# Editing an antibody against ribosomal protein bS20

The target is bacterial small ribosomal subunit protein bS20: MPHHKSAAKRLKTNERDRQRNIAVKSLLRKRIKEYRSSESPDASQVSHIYSILDRACQKGVIPKSRANRLKSRLSRHAS

The starting binder is an antibody Fv: VH: EVQLVESGGGLVQPGGSLRLSCAASGYTNFTKNPHWVRQAPGKGLEWIGGITSWRNRIIFSPKFKGRFTISADTSKNTAYLQMNSLRAEDTAVYYCARQVRLGALAYWGQGTLVTVSS VL: DIQMTQSPSSLSASVGDRVTITCRASSSILPLFFHWYQQKPGKAPKLLIYSASRLQSGVPSRFSGSRSGTDFTLTISSLQPEDFATYYCQQNLGPSTFGQGTKVEIK

Backbone model:
């Protein structure tokens, strides 16, 4: 039976995507925690989180509806 | 109550240098998020730069980068604006301000006048 | 840099008038990063509205802010004698910028 090189490539690609998704979610959690613990949160801090959310949404790491809800919560918490 | 007091203004000749100070009381973490804003006589507000509380980054209006430097002394709860190579157009009232929510400037000093004249 | 263009640069109005001041951003910004200030002669600026629409503590409810696209609007629903001042908008994403100011004068 010939080995499916495209299947082996898909397994490597899926593992790389899984690791990237974990890293993105970990970074996002860290930045949100920093933001929520800040007494005087900075605009650049929120902008950074929004950028992570937008990239995560574009790559399918999180749903658009979840990204939008998190943005809304971050906006309310800042005010 | 938070109070910000600028000092160090005065008359200086073109090409000269001047260091402004902004001392804060009633708030112990001013040096994390100080901002400098100036206003030439009869003109509008012009943001110079500040320190962001996140990552303690210094940011400047591109107009002033290279001539002006922002620093702070945490032990004195004081921010500084070092101004070099001064020109007549730098004549203004210089305000310090403390950012709060997302860079909104809720607390302002009284301002200190810098006059650059021969 | 994001440029902020205020209009009008000055206006004359009577007590009780509804006053509208517009600030246009040169590119899209989130309302979170947009603020309004009031300045009276010889005084430091005073924060009025933060995050486009939220009133700072102690600011009367006749002041309101809104956004449509890149246009941000400050409205005074019924002008009072103490409201004659110059108003500035500010964006603070990255290097911050102020608008040129709008002077509100007695008619």
């Amino acid at each position: 039976m010939p080995h499916h090189k495209s299947a082996a490539k898909r397994l490597k690609t899926n593992e790389r995507d899984r690791q990237r998704n974990i890293a993105v979610k970990s970074l996002l959690r860290k930045r949100i925690k920093e933001y929520r613990s800040s007494e005087s949160p900075d605009a650049s801090q929120v902008s950074h989180i929004y950028s992570i959310l937008d990239r995560a949404c574009q790559k399918g790491v999180i749903p658009k509806s979840r990204a939008n809800r998190l943005k809304s919560r971050l906006s309310r918490h800042a005010s | 109550e938070v109070q910000l007091v600028e000092s160090g203004g005065g008359l200086v000749q073109p090409g000269g240098s001047l260091r402004l100070s902004c001392a804060a009381s009633g708030y112990t973490n001013f040096t994390k998020n100080p901002h400098w804003v100036r206003q030439a006589p009869g003109k509008g507000l012009e943001w110079i730069g500040g320190i962001t509380s996140w990552r303690n980054r210094i940011i400047f209006s591109p107009k002033f980068k290279g001539r002006f430097t922002i620093s702070a002394d945490t032990s004195k709860n004081t921010a500084y604006l070092q101004m070099n190579s001064l020109r007549a157009e730098d004549t203004a009232v210089y305000y310090c301000a403390r950012q709060v929510r997302l860079g909104a400037l809720a607390y302002w000093g009284q301002g200190t006048l810098v006059t650059v004249s021969s | 840099d994001i440029q902020m263009t205020q209009s009008p640069s000055s206006l004359s109005a009577s007590v009780g008038d509804r006053v509208t001041i517009t600030c246009r951003a040169s590119s899209s910004i989130l309302p979170l990063f947009f603020h309004w200030y009031q300045q009276k002669p010889g005084k430091a600026p005073k924060l009025l509205i933060y995050s486009a629409s939220r009133l700072q503590s102690g600011v009367p409810s006749r002041f309101s802010g809104s956004r449509s696209g890149t246009d941000f609007t400050l409205t005074i629903s019924s002008l009072q004698p103490e409201d004659f001042a110059t108003y500035y908008c500010q964006q603070n994403l990255g290097p911050s910028t102020f608008g040129q100011g709008t002077k509100v004068e007695i008619k």

H: and L: mark the antibody's heavy and light chains, each numbered sequentially, and unprefixed residues belong to the target. The site comprises a loop from Ser38 to Asp42, the helices flanking it, and the chain's end from Ser75 to Ser79. Initially the heavy chain hydrogen-bonds to the loop, while the light chain covers Ala43, Val46, Ser47 and Tyr50, and both reach the chain's end.

All structures and outcomes here come from computation, not from an assay.

## H:Asn33Gly and L:Leu93Ser

H:Asn33, in CDR-H1, hydrogen-bonds to Ser40, and L:Leu93, in CDR-L3, grazes Ser47. Versus the starting antibody, this design is predicted to bind better, and it becomes the current lead.

The glycine makes no lasting contact and the serine still grazes Ser47, but H:Ser53 gains a hydrogen bond to Asp42. Removing a side chain may let the target loop settle against CDR-H2, though neither edit can be credited alone.

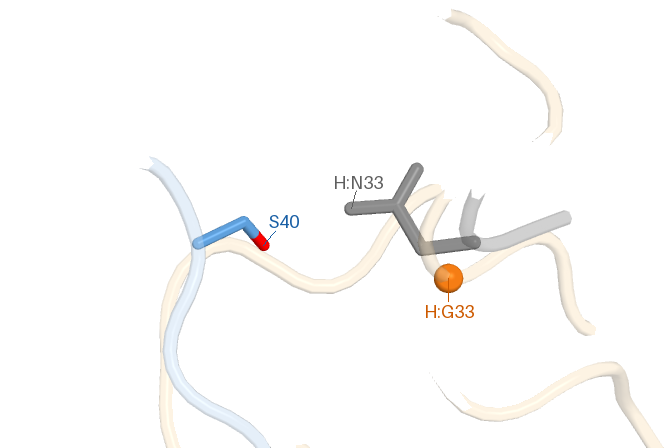
H:Asn33Gly beside Ser40, with the old side chain gray, the new one orange and the target blue. Only one of the repeated predictions is pictured each time, with dashes for its possible hydrogen bonds; a bond that most other predictions lack is treated as absent in the text.

## H:Val100Gln and L:Gly94Ser

H:Val100, in CDR-H3, bonds to Ser40 through its backbone, while L:Gly94 has no stable target partner. The computed change in binding is an increase, and both edits join the current lead.

H:Gln100 keeps the backbone bond, L:Ser94 remains unengaged, and H:Leu102 now rests against Pro41. The benefit may come indirectly through loop shape, since the edited residues' own contacts do not explain it.

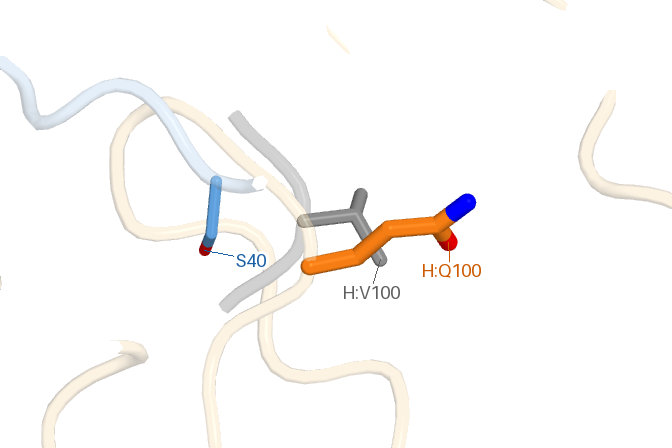
H:Val100Gln beside Ser40.

## H:Ser53Ala, L:Phe33Tyr and L:Arg54Ser

H:Ser53 hydrogen-bonds to Ser40 and Asp42. L:Phe33, in CDR-L1, covers Ala43 and Val46, and L:Arg54, in CDR-L2, bonds to Ser79. Once these edits are in the sequence, predicted affinity is far lower, and the current lead stands.

No reliable complex emerges. Two edits remove hydrogen-bonding groups and the third brings a hydroxyl to a nonpolar patch, so any could be responsible.

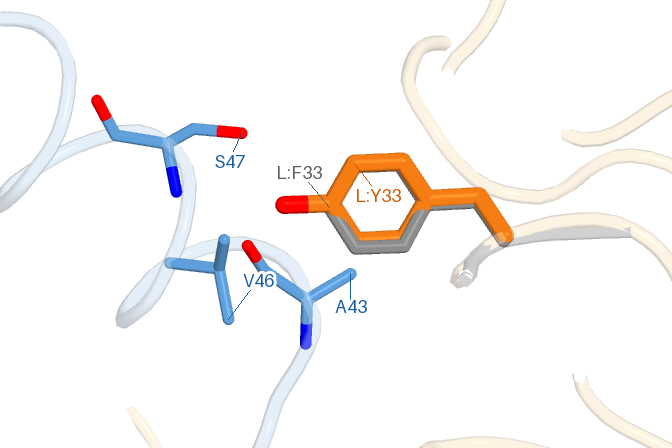
L:Phe33Tyr laid onto the earlier pose, with Ala43, Val46 and Ser47.

## H:Lys32Tyr and H:Trp54Gly

H:Lys32 lies against Ser40, while H:Trp54, in CDR-H2, spreads across Arg31, Ser44, Gln45 and His48. The modelled interaction with the target suffers greatly, and the edits are dropped.

The antibody cannot be placed with confidence. Glycine gives up the indole's broad packing surface, and tyrosine may crowd the target loop.

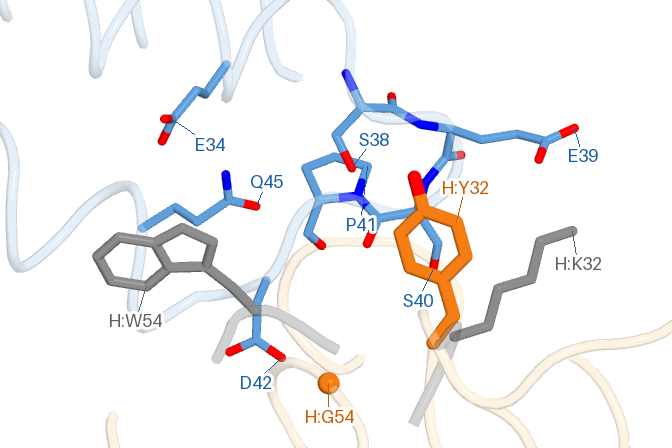
H:Trp54Gly and H:Lys32Tyr laid onto the earlier pose, with Glu34, Ser38 to Asp42, and Gln45.

## H:Trp54Thr, H:Gln99Asn and H:Arg101Val

H:Trp54 covers the patch around Gln45. In CDR-H3, H:Gln99 hydrogen-bonds to Ser40 and Pro41, and H:Arg101 touches Pro41 and bonds to the Ala78 backbone. Predicted binding goes down sharply, leaving the current lead in place.

The bound arrangement is uncertain. All three side chains shrink, so lost reach is plausible: even asparagine, which keeps the amide, holds it one carbon closer to the backbone.

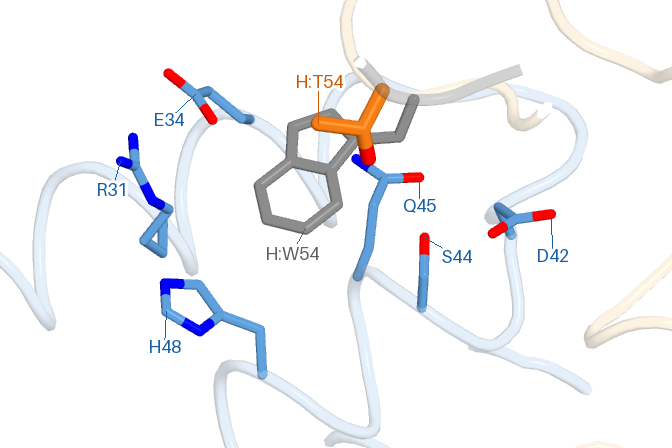
H:Trp54Thr with Arg31, Ser44, Gln45 and His48.

## H:Trp54His and H:Gln99Ser

This design replaces the indole lying against Gln45 and His48 and the amide bonded to Ser40 and Pro41. Its expected affinity trails that of the current lead by a wide margin, so it is set aside.

There is no dependable structure to inspect. Serine may be too short to replace the glutamine's bonds, but this design cannot separate that from the effect of a smaller ring.

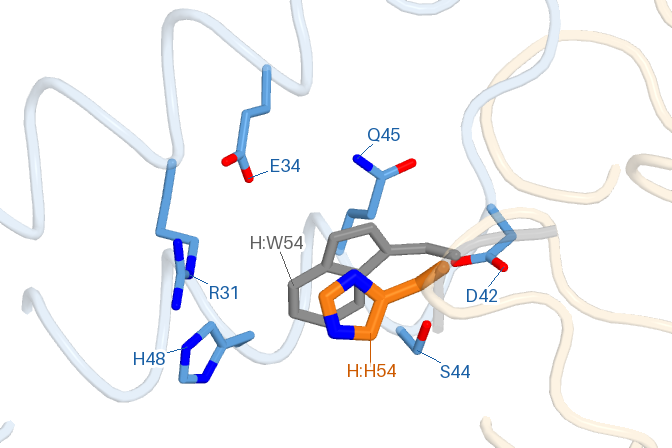
H:Trp54His with Arg31, Glu34, Gln45 and His48.

## H:Leu102Trp, L:Leu32Ile and L:Arg54Asn

H:Leu102 rests on Pro41 and shares a backbone hydrogen bond with it. L:Leu32 touches Ser75 and Ala78, and L:Arg54 holds Ser79. Versus the current lead, the design is predicted to bind far worse and is not kept.

The tryptophan retains Pro41 and reaches His77, and the isoleucine meets Val46 and Ser75. However, L:Asn54 lets go of Ser79, and H:Gln99 loses its bonds to Ser40 and Pro41. New packing apparently fails to repay the lost polar contacts.

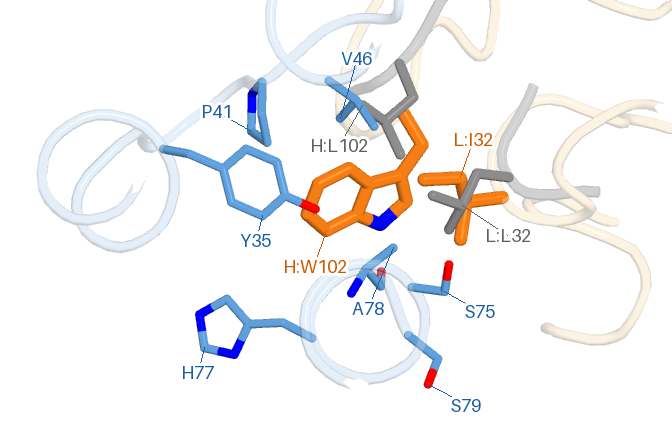
H:Leu102Trp and L:Leu32Ile with Pro41, Val46, Ser75, His77 and Ala78.

## H:Leu102Tyr and L:Pro31Glu

H:Leu102 sits against Pro41, whereas L:Pro31 has no persistent target contact. The computed change in binding is a decrease, and the current lead stays.

Tyrosine also reaches His77, and L:Leu32 moves from Ala78 to His77. H:Gln99 again loses its bonds to the loop's backbone, suggesting that a bulky ring nearby displaces it. Losing the proline may also loosen CDR-L1.

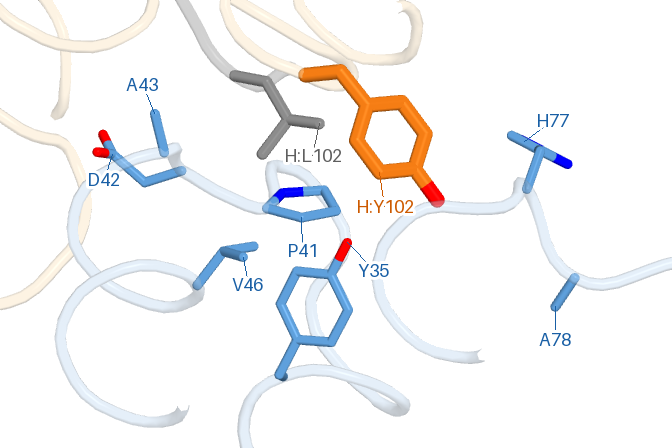
H:Leu102Tyr with Pro41, His77 and Ala78.

## H:Thr52Lys and H:Leu102Tyr

H:Thr52, in CDR-H2, touches Asp42, and H:Leu102 holds the adjacent Pro41. With both edits present, affinity is expected to be much lower, and neither is retained.

The antibody shifts. Lysine touches Asp42 with no evident salt bridge, and tyrosine meets Pro41 and His77 but loses the backbone bond. H:Ser53 gives up a bond to Asp42, and H:Gln99 those to the loop's backbone. Crowding is again a likely cause.

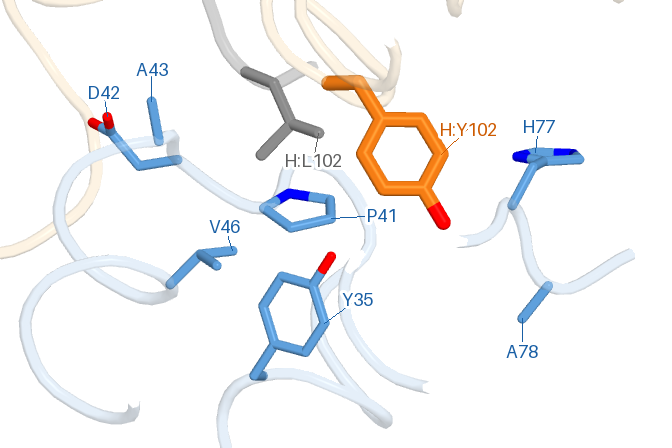
H:Leu102Tyr with Pro41, Asp42 and His77.

## H:Gln99Glu and L:Phe34Leu

H:Gln99 bonds to Ser40 and Pro41, while L:Phe34 makes no regular contact. The predicted interaction suffers, and the current lead is unchanged.

Glutamate forfeits those bonds and puts a negative charge near Asp42. H:Trp54 gains contact with Asp42, but H:Thr52 and H:Ser53 lose loop contacts. Glutamate resembles glutamine in shape yet lacks its side-chain donor, so lost bonding and repulsion probably contribute, with the light-chain edit's share unknown.

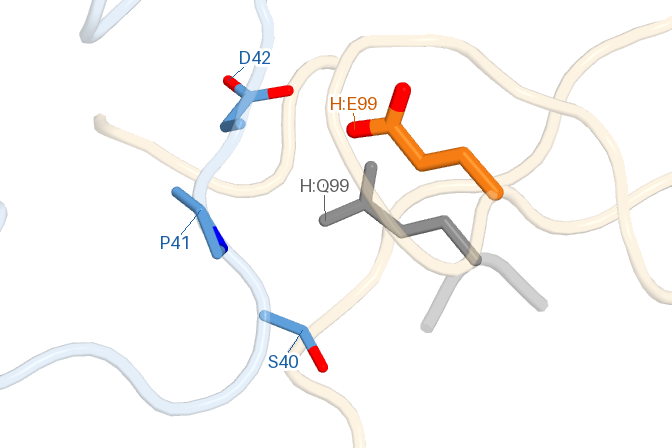
H:Gln99Glu with Ser40, Pro41 and Asp42.

## H:Gln99Ile, L:Leu32Tyr and L:Phe33Val

H:Gln99 grips the target loop, L:Leu32 meets Ser75 and Ala78, and L:Phe33 covers Ala43 and Val46. Computed binding falls steeply, and the design is discarded.

No convincing placement results. Isoleucine's side chain cannot hydrogen-bond, tyrosine may be too bulky, and valine offers less surface than phenylalanine, so both chains may lose their fit.

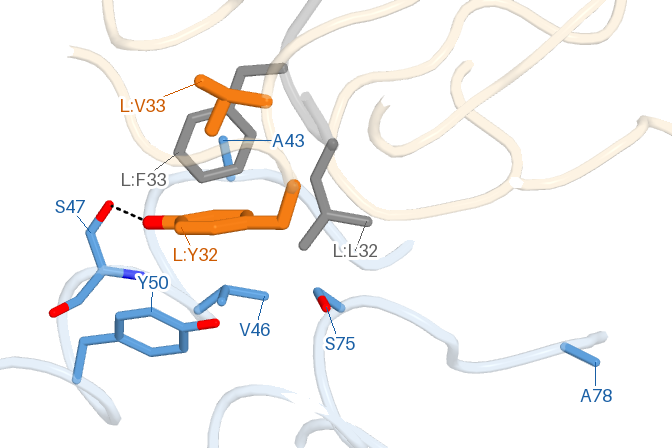
L:Leu32Tyr and L:Phe33Val with Ala43, Val46, Ser75 and Ala78.

## H:Arg55Gln, H:Gln99Ser and H:Arg101Leu

H:Arg55 sits near the similarly charged Arg31. H:Gln99 bonds to the loop, and H:Arg101 bridges Pro41 and Ala78. The modelled affinity trails far behind that of the current lead, which stands.

The complex is too uncertain to assign contacts. Any relief of repulsion is presumably outweighed by removing hydrogen-bonding groups from CDR-H3.

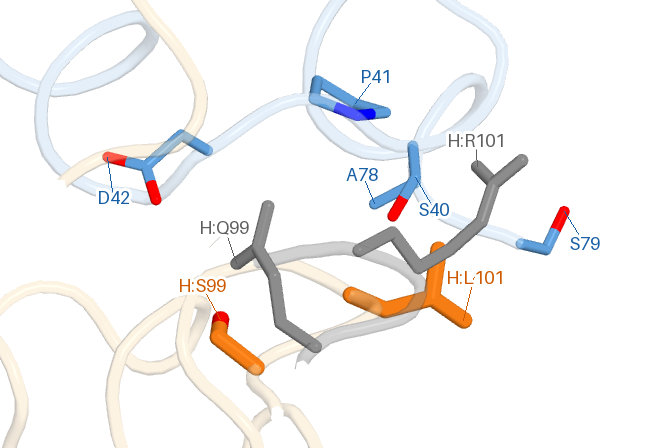
H:Arg101Leu and H:Gln99Ser with Ser40, Pro41, Asp42, Ala78 and Ser79.

## H:Trp54His, H:Asn56Ser and L:Asn92Ser

H:Trp54 spans Arg31, Ser44, Gln45 and His48. H:Asn56 has no settled contact, and L:Asn92 brushes Ala43. Versus the current lead, this design is predicted to bind better, and all three edits carry forward.

Histidine lies against Glu34 and Gln45, with its backbone bonded to Asp42, while the serines add no contacts. H:Gln99 gains bonds to Ser40 and Asp42, and H:Arg101 to the His77 backbone, although H:Ser53 loses one to Asp42. The smaller ring may let the loop seat more closely. Its success here suggests that H:Gln99Ser caused the earlier loss with histidine, though the accompanying edits could matter.

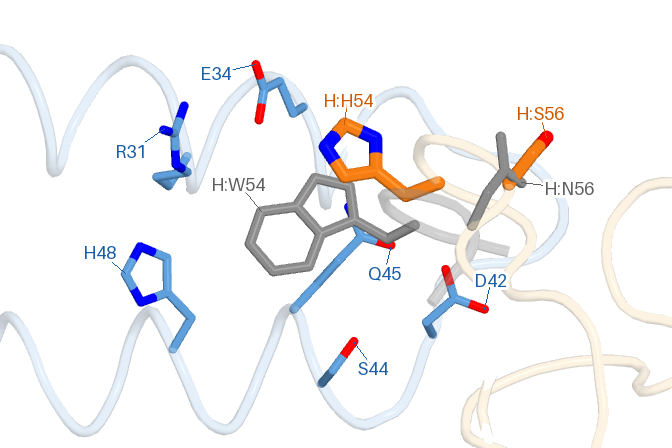
H:Trp54His and H:Asn56Ser with Arg31, Glu34, Asp42 and Gln45.

## H:His54Gln and L:Arg54Tyr

H:His54 contacts Glu34, Asp42 and Gln45, and L:Arg54 bonds to Ser79. The predicted change in binding is a large decrease, so the current lead remains.

The antibody moves: tyrosine bonds to Ser72 and lies against Ser75 and Arg76, while H:Arg101 finds Tyr35. H:Gln54 only skims Asp42, and H:Thr52 and H:Ser53 lose contacts with it. The new interactions seem a poor exchange for CDR-H2's hold on the loop.

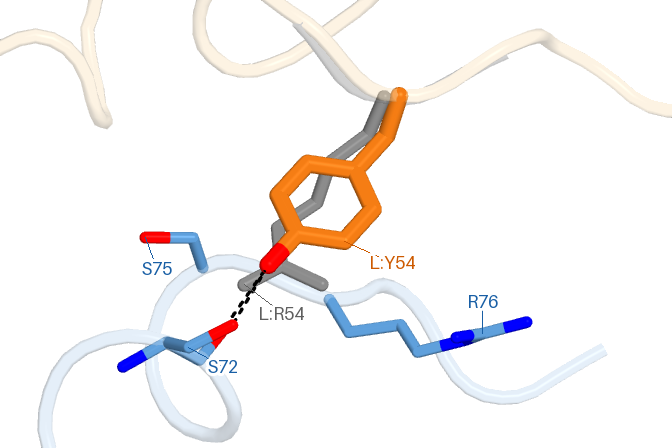
L:Arg54Tyr with Ser72, Ser75 and Arg76, the old binder laid onto the new pose.

## L:Leu30Phe and L:Arg54Gln

L:Leu30, in CDR-L1, leans on Tyr50, and L:Arg54 holds Ser79. Once both are replaced, computed affinity is far lower, and the edits are dropped.

No trustworthy geometry emerges. Phenylalanine may crowd Tyr50, and glutamine lacks the reach and charge that may suit arginine to the target's terminal residue.

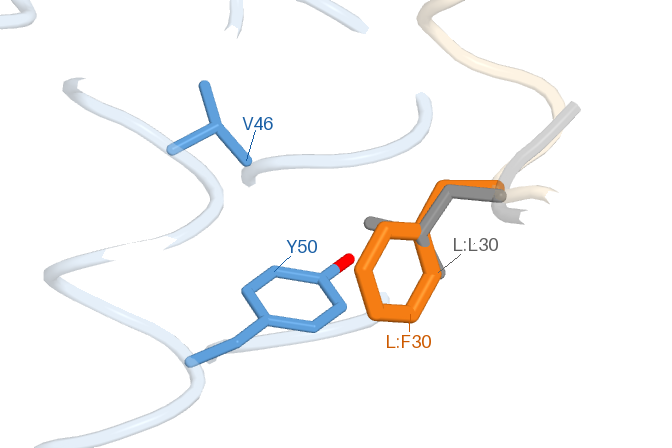
L:Leu30Phe with Val46 and Tyr50.

## H:His54Trp and L:Leu30Ser

H:His54 lies against Glu34 and Gln45, and L:Leu30 against Tyr50. The modelled interaction suffers, and the current lead holds.

Tryptophan recovers its former patch and keeps the backbone bond to Asp42. H:Ser53 regains a bond to Asp42, but H:Thr52 and H:Gln99 lose contact with it. Serine leaves Tyr50 uncovered. Lost hydrophobic packing, the rearrangement around Asp42, or both could explain the decline.

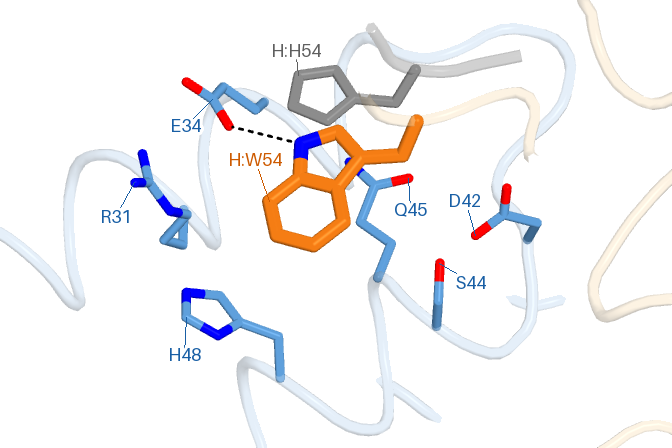
H:His54Trp with Arg31, Asp42, Ser44, Gln45 and His48.

## What the target asks of a binder

The best design overall carries H:Asn33Gly, H:Trp54His, H:Asn56Ser, H:Val100Gln, L:Asn92Ser, L:Leu93Ser and L:Gly94Ser. It is predicted to bind far better than the start, with moderate confidence in its interface.

Its sequence is: VH: EVQLVESGGGLVQPGGSLRLSCAASGYTNFTKGPHWVRQAPGKGLEWIGGITSHRSRIIFSPKFKGRFTISADTSKNTAYLQMNSLRAEDTAVYYCARQQRLGALAYWGQGTLVTVSS VL: DIQMTQSPSSLSASVGDRVTITCRASSSILPLFFHWYQQKPGKAPKLLIYSASRLQSGVPSRFSGSRSGTDFTLTISSLQPEDFATYYCQQSSSPSTFGQGTKVEIK

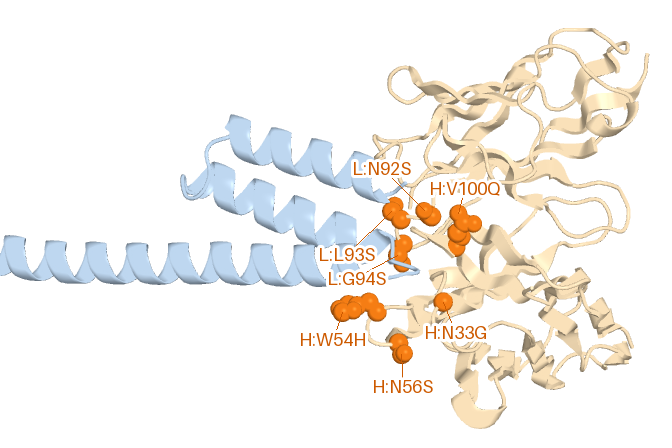
The final complex, with the target pale blue, the binder pale orange and the changed side chains as orange spheres.

Because edits always come in groups, individual preferences are inferences. Above all, the predictions favor a hydrogen-bond network around Ser40, Pro41 and Asp42. At its center is the long, neutral amide of H:Gln99, and every design with a shorter, acidic or nonpolar replacement fares worse. Around it they favor small polar residues at H:Thr52 and H:Ser53, a compact ring at H:His54, and an aliphatic side chain at H:Leu102.

At the edges, they favor long hydrogen-bond donors, H:Arg101 and L:Arg54, facing His77 to Ser79. They also favor hydrophobic cover from L:Leu30 on Tyr50, L:Leu32 on Ser75 and Ala78, and L:Phe33 on Ala43 and Val46. They disfavor aromatic bulk in place of H:Leu102, negative charge beside Asp42, and new peripheral contacts gained at the expense of the central loop.